The target is a hemerythrin-like metal-binding protein from Clostridium.

Target sequence: MSLRWDDKLLIGVENVDKQHKELFNYLDKFLSAVKEGKGKQEIENALNFLEDYTIKHFHDEEEIQKRYRYPRMNEQCKQHEAFKKELKDLRSGFEDIGASVLLALNVQNKMVNWVKNHISTLDRDLGEYIKNKK

Starting minibinder sequence: SEEARIDALIREIRRLLYENLSPIEERQFLAALDEIINNNPEPEEYPELIYHLEYFLEMVKIYIAEVKAQ

In silico complex, binder last:
């Protein structure tokens, strides 16, 4: 079972939309690894890929915001830093406890929350802002 | 109905947690459950909520099986 991509999440910026889809792919790989009972190292590797890609995506998106002088750039950055902190805190729980099920459920919840409170709102606003600059 | 399915999933998840896990673990899983429910409050989101609750239930069953095998 995995978090499903929905085309309603498209914001209209091709590179950002591609990266949002890839984030869902990395999340799916992590959740599947836990569900399938993969070893701790394989689960940790999947989480590493998700975290590393999240950092890359936020960096790339922030560069786009700078290029277009997006007025809500500080708000975007705050949400990005909060999400990165949430993932780091969840990873620390994984390293200390080794319990993969609760970690997977918490990561899924944070991604759903991020979708609802970031992609569908602030990133959509970014997409509209860029569209109107043309 | 989607509401009936959601209610049944939540009830089964709560039952499994209560019957099989320590109070500390139960509280942790209930917090995660409450969060997914609160993230999908509108009826148009119920298909997605059902999807997430079905994953949640499956993972709870996996965890309980792991605990019992120890």
């Amino acid at each position: 079972m995995s978090l499903r991509w929905d085309d309603k999440l498209l914001i209209g910026v091709e590179n950002v939309d591609k990266q949002h889809k890839e984030l869902f792919n990395y999340l799916d790989k992590f959740l599947s690894a836990v569900k399938e009972g993969k070893g701790k190292q394989e689960i940790e590797n999947a989480l590493n890929f998700l975290e590393d890609y999240t950092i890359k995506h936020f960096h790339d998106e922030e560069e786009i915001q700078k290029r277009y002088r997006y007025p809500r750039m500080n708000e975007q950055c705050k949400q990005h830093e909060a999400f990165k902190k949430e993932l780091k805190d969840l990873r620390s729980g994984f390293e200390d406890i080794g319990a993969s099920v609760l970690l997977a459920l918490n990561v899924q919840n944070k991604m759903v929350n991020w979708v609802k409170n970031h992609i569908s709102t602030l990133d959509r606003d970014l997409g509209e802002y860029i569209k109107n600059k043309k | 109905s989607e509401e009936a399915r959601i209610d049944a999933l939540i009830r089964e998840i709560r039952r499994l947690l209560y019957e099989n896990l320590s109070p500390i673990e139960e509280r942790q899983f209930l917090a995660a459950l409450d969060e997914i429910i609160n993230n999908n409050p509108e009826p148009e989101e119920y298909p997605e909520l059902i999807y997430h609750l079905e994953y949640f239930l499956e993972m709870v069953k996996i965890y309980i099986a792991e605990v019992k095998a120890q």

All structures and binding outcomes here come from computation, not from experiment.

We begin with Y63N, in helix 3 of the binder, where the tyrosine rests against target V101. If this mutation is made, the binder is predicted to bind about as well as before. Asparagine still reaches V101, which suggests that this contact does not require a ring. The starting design remains the current lead.

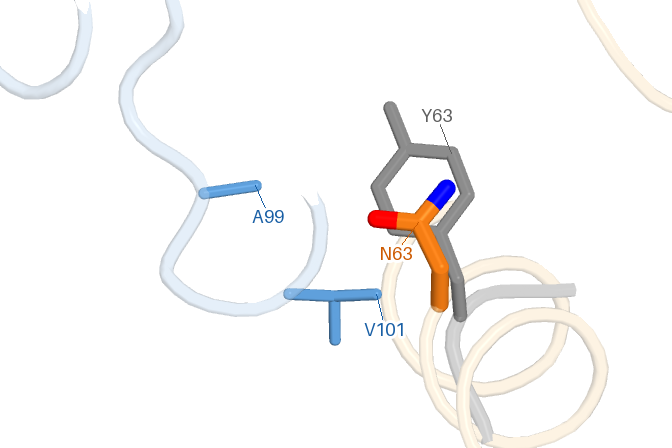
Y63N beside target A99 and V101, with the old side chain in gray, the new one in orange and target residues in blue. Only one of the repeated predictions is pictured each time, with dashes for its possible hydrogen bonds; the text goes by what most predictions agree on, which may be fewer bonds.

The next step, E58N, replaces a helix 3 glutamate that lies against target K35 and forms a salt bridge with it. Scoring the mutation suggests unchanged binding, so it is not kept. The shorter, neutral asparagine only grazes the lysine. Exposed salt bridges often contribute little because water competes for both charges, and that may apply here.

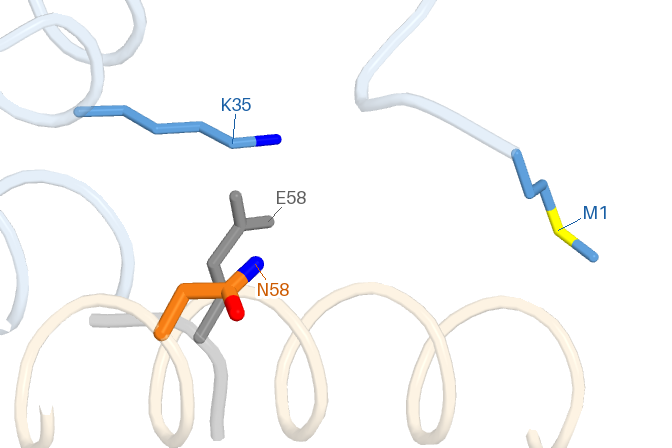
E58N with target M1 and K35.

N40F changes a binder loop residue that makes only glancing contact with target V112 and K116. With this mutation, the binder likely ranks above the current lead. The phenylalanine settles against V112, plausibly covering a nonpolar surface that the small, polar asparagine leaves open to water. The N40F variant becomes the current lead.

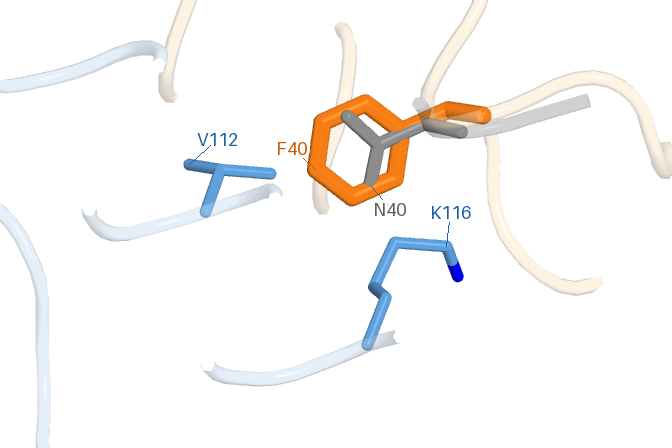
N40F with target V112 and K116.

Y63F removes just the hydroxyl from the binder tyrosine next to target V101. The predicted effect on binding is a loss, and Y63 stays. Phenylalanine still touches V101, so the contacts do not explain the result. Since asparagine is tolerated, one possible reading is that this position prefers a side chain with a polar end.

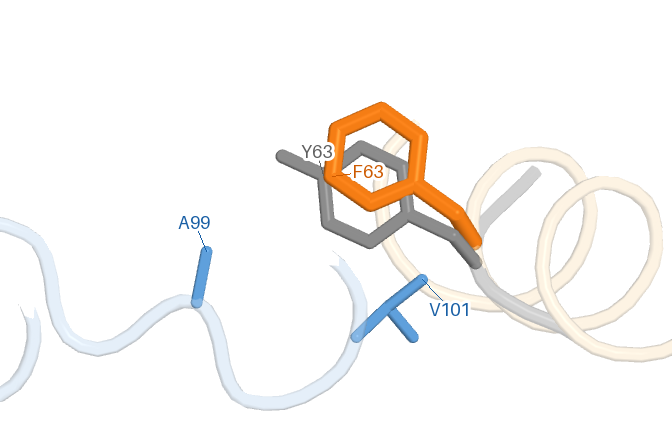
Y63F with target A99 and V101.

F29Y adds a hydroxyl to a ring in binder helix 2 that sits among target V101, L102 and L105. If we make this change, the binder is expected to bind equally well. Tyrosine keeps the same neighbors, so the ring probably supplies the hydrophobic contact in both cases. The current lead keeps F29.

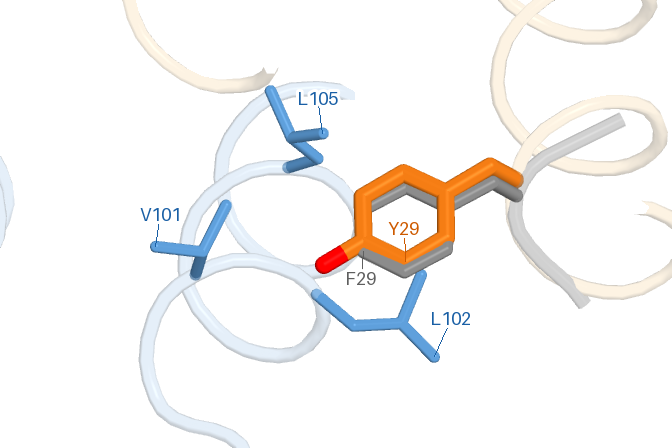
F29Y with target V101, L102 and L105.

Farther along helix 2, I36T replaces an isoleucine that lies against target N109 and V112. Scoring suggests better binding to the target. Threonine gives up V112 and hydrogen-bonds to N109, while binder N39 and Y51 gain hydrogen bonds to the target backbone at N109 and M1, respectively. A smaller, less hydrophobic residue may simply fit better beside the polar N109, so we should not assume that threonine's own bond is the cause. I36T joins N40F in the current lead.

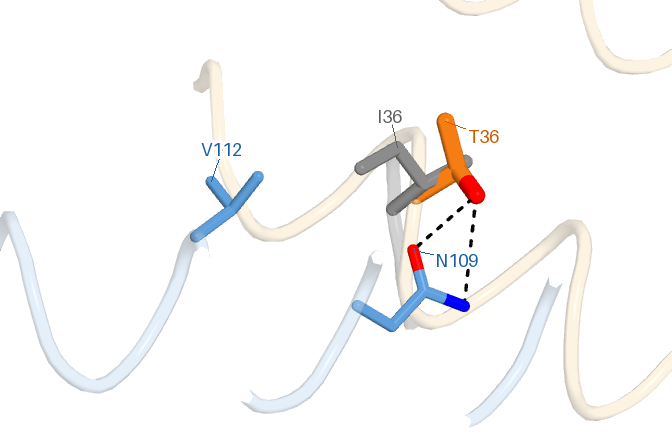
I36T with target N109 and V112.

E35K reverses a charge in binder helix 2, where the glutamate touches target N109 and K110 and forms a salt bridge with the latter. This variant likely ranks alongside the current lead and is set aside. The new lysine stays against N109 but loses K110. Its flexible side chain may be able to avoid the like charge, and the salt bridge appears dispensable.

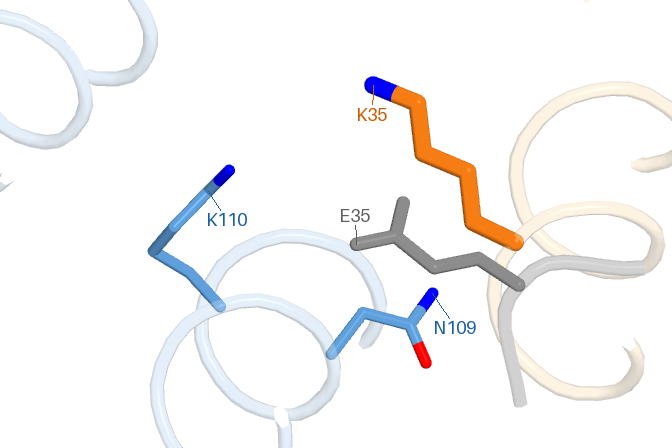
E35K with target N109 and K110.

A32I enlarges a helix 2 residue whose contact with target N109 is a backbone hydrogen bond. The computed verdict is no change in binding, and A32 stays. Isoleucine preserves that bond and reaches target L105 and N106, while the contacts of binder Y55 and Y63 shift. There seems to be room for a larger side chain, but little reward for filling it.

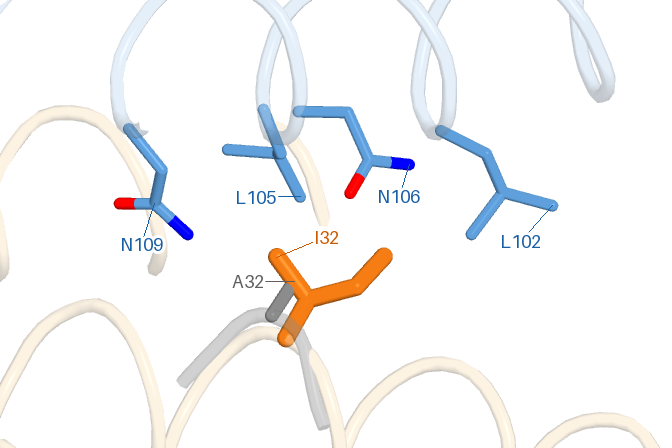
A32I with target L102, L105, N106 and N109.

With E35Y we return to the binder glutamate that touches target N109 and pairs with K110. If tyrosine goes here, predicted binding stays about the same. It lies along target N109, K110 and N113, but the salt bridge is gone, as is the one between binder E58 and target K35. The gains and losses may cancel or, given the lysine result, this position may matter little. E35 is retained.

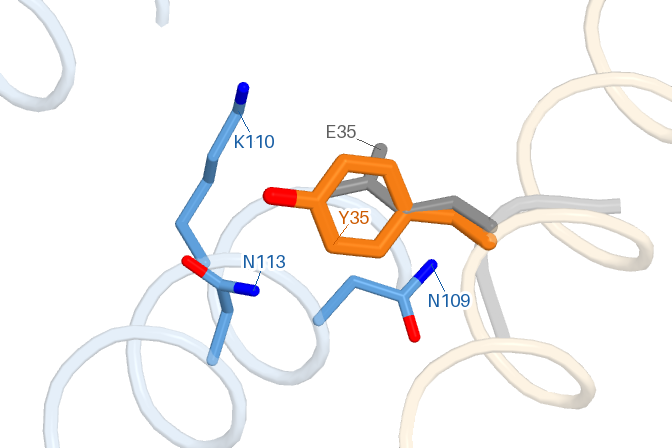
E35Y with target N109, K110 and N113.

Y55F takes the hydroxyl off a helix 3 tyrosine that, in the current lead, contacts target S2, L105 and Q108. Scoring this mutation points to better binding. Phenylalanine keeps S2 and L105 and trades Q108 for L31, and binder Y51 picks up target R4. A wholly nonpolar ring plausibly suits the space by these leucines, where a hydroxyl could be costly to bury. Reaching L31 is unlikely to be the whole explanation, since Y55 also does so in the A32I and E35Y variants. Y55F is carried forward with N40F and I36T.

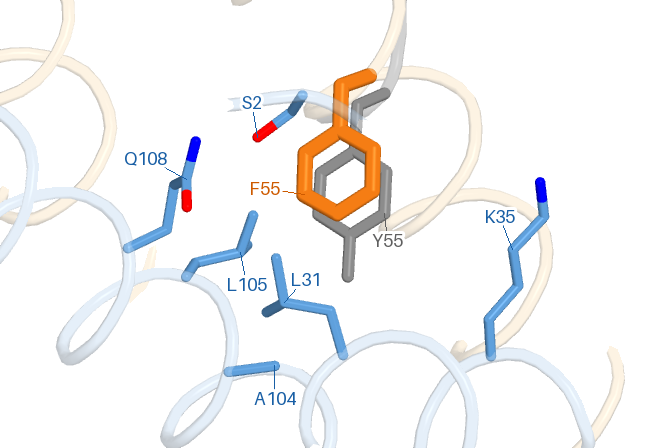
Y55F with target S2, L31, K35, A104, L105 and Q108.

N39L alters a helix 2 asparagine that hydrogen-bonds to the backbone of target N109 and touches V112 and N113. With leucine, the binder likely ranks level with the current lead, which keeps N39. Leucine rests against the same residues and a backbone hydrogen bond to target K116 appears, but the bond to N109 is lost, along with that between binder H52 and target Q108. The new contacts may make up for the missing ones.

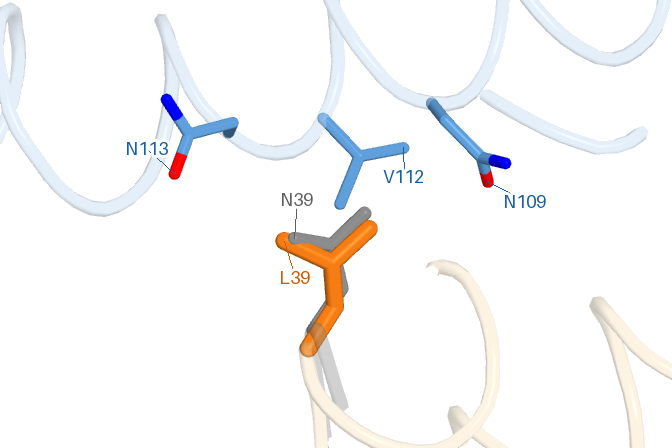
N39L with target N109, V112 and N113.

Q28E puts a negative charge on a helix 2 residue that leans on target L102. The prediction for binding is no change, so Q28 remains. Glutamate keeps L102 and also reaches target I97. The two side chains have similar shapes, and their carbon stems probably matter more to these nonpolar neighbors than their tips do.

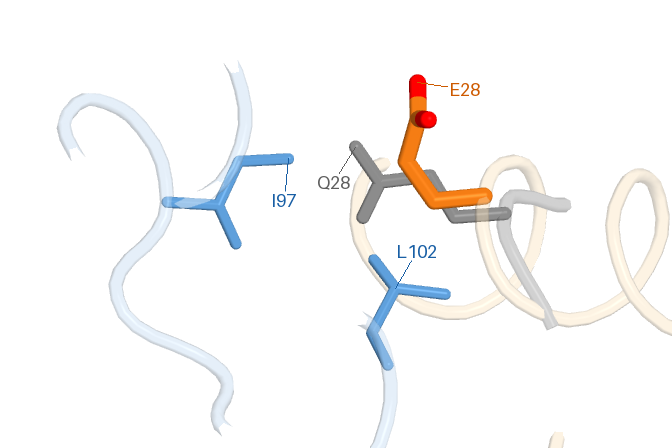
Q28E with target I97 and L102.

F56V shrinks a helix 3 side chain that contacts target L105. If this mutation is made, the binder is expected to hold the target equally well. Valine still meets L105, and binder A32 now touches that leucine too. The full ring may be unnecessary when other binder residues also surround L105. The current lead is unchanged.

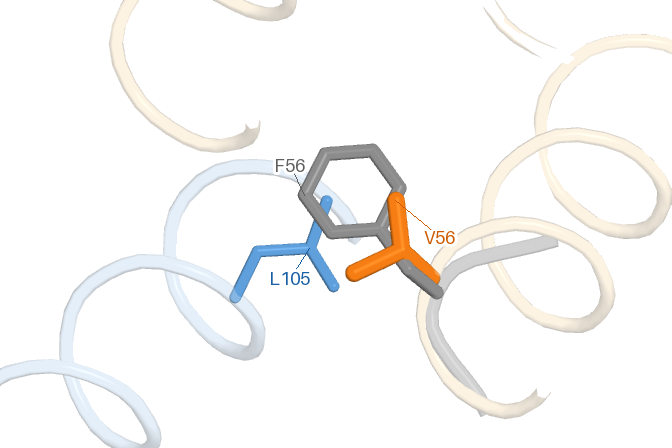
F56V with target L105.

Y63R replaces the binder tyrosine that now lies against both A99 and V101 of the target. Scoring suggests that binding is unaffected, and Y63 is kept. Arginine holds on to V101 but loses A99. Tyrosine, asparagine and arginine all have polar ends, whereas the disfavored phenylalanine has none. This fits a preference for polarity, though the comparisons are made on different leads.

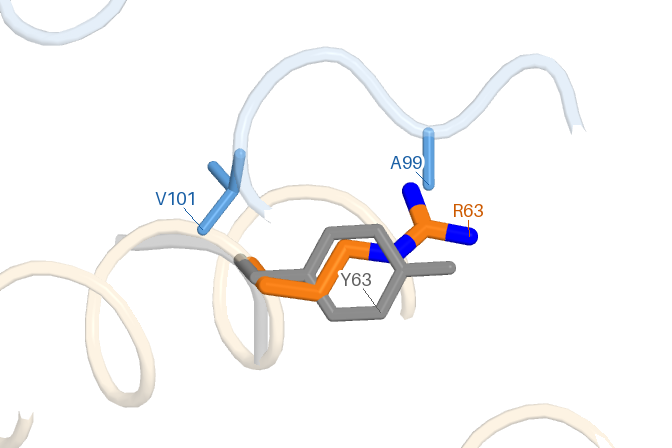
Y63R with target A99 and V101.

E45A removes the helix 3 carboxylate that forms a salt bridge with target K116. The resulting binder likely ranks alongside the current lead and is not adopted. Alanine makes no lasting contact with the target, while binder H52 gains one with target L3. As at binder positions 35 and 58, the charge pair seems to add little on its own.

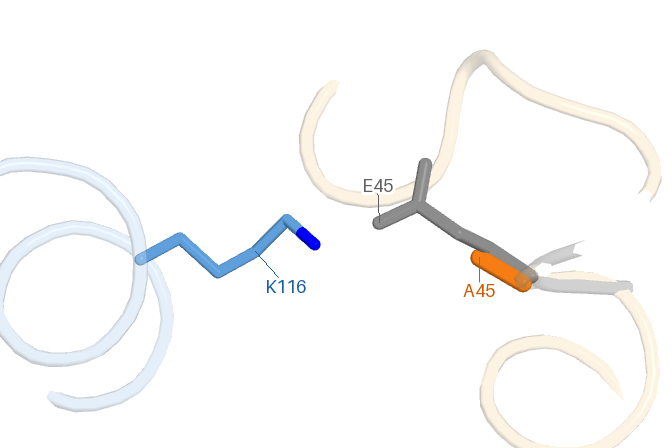
E45A with target K116.

N39H revisits the binder asparagine that bonds to the backbone of target N109 and lies beside V112 and N113. The modelled outcome is no change in binding. Histidine preserves these interactions and adds a backbone hydrogen bond to target K116. With asparagine, leucine and histidine all comparable, covering this patch may count for more than any particular polar group. N39 stays.

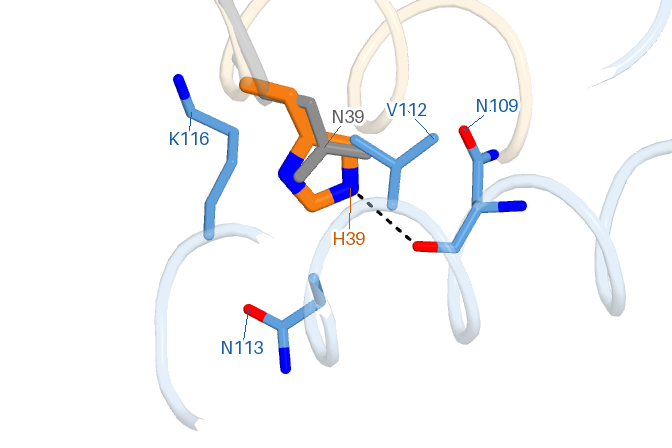
N39H with target N109, V112, N113 and K116.

Q28M swaps the binder glutamine next to target L102 for a flexible, nonpolar side chain. If methionine is placed here, binding is predicted to be much the same, so the current lead stands. Like glutamate, methionine touches both target I97 and L102. Amide, acid and thioether fare alike, which suggests an undemanding position.

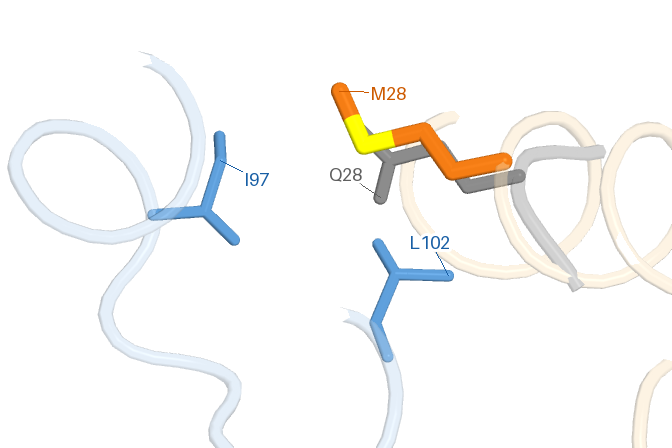
Q28M with target I97 and L102.

E2D shortens an acidic residue in binder helix 1 that has no persistent contact with the target. Scoring indicates unchanged binding, and E2 is retained. Aspartate does not engage the target either, and a conservative change away from the interface presumably disturbs little.

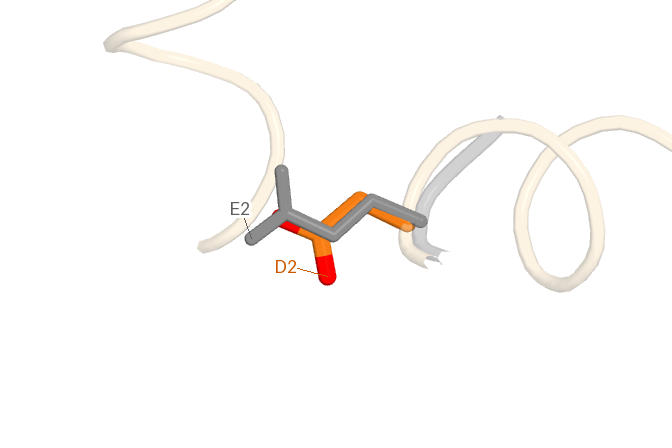
E2D, with no target residue near enough to be drawn.

T36G removes the side chain of the binder threonine that hydrogen-bonds to target N109. With glycine, the binder likely ranks about even with the current lead, so T36 stays. Glycine only brushes N109. Binder Y51 loses its hold on target M1, and binder H52 loses its hydrogen bond to target Q108 while gaining one to S2. Because glycine does as well as threonine, the earlier predicted gain from I36T probably owes more to removing isoleucine than to adding a hydroxyl.

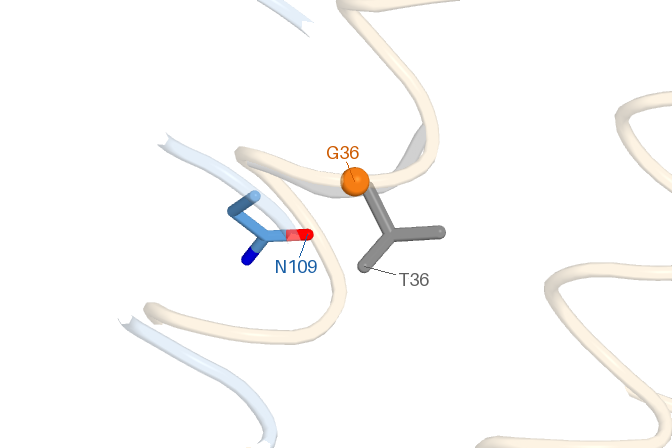
T36G with target N109.

The best design overall carries N40F, I36T and Y55F. It is predicted to bind far better than the starting design, and its interface is modelled with confidence.

Final sequence: SEEARIDALIREIRRLLYENLSPIEERQFLAALDETINNFPEPEEYPELIYHLEFFLEMVKIYIAEVKAQ

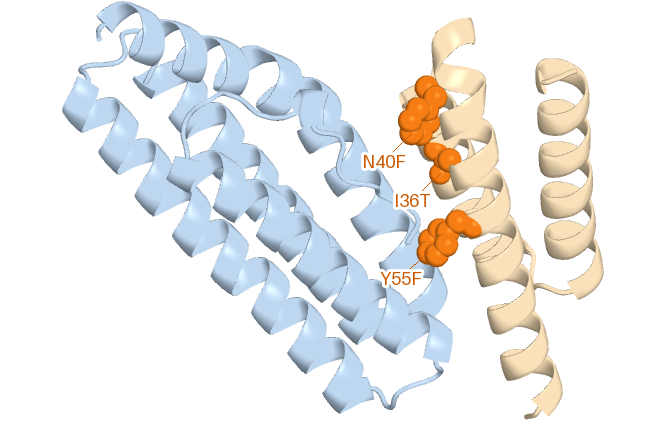
The final complex, with the target in pale blue, the binder in pale orange and the side chains that differ from the start as orange spheres.

What does this target want from a binder? The predictions favor nonpolar side chains over its hydrophobic surface. Binder F29 covers target V101, L102 and L105, and binder M59 spans target V34, K35, V101 and L105. Position 29 accepts either phenylalanine or tyrosine, and position 56 can meet target L105 with phenylalanine or valine. The clearest preferences here are for phenylalanine over tyrosine at binder position 55, beside target L31 and L105, and for phenylalanine over asparagine at loop position 40, against target V112. Binder Y51 and H52 hydrogen-bond to the backbone at the target's N terminus, and I62 lies against target K35, but these three and M59 are never varied, so their importance is untested.

Next to target N109, the predictions favor a small residue at binder position 36, with threonine or glycine serving and isoleucine best avoided. At binder position 63 they favor a side chain that reaches target V101 and ends in a polar group, and they disfavor phenylalanine. Binder positions 28, 32, 35 and 39 tolerate the alternatives tried, and the salt bridges from binder E35, E45 and E58 can each be given up without a predicted loss, though that does not show they could all go at once.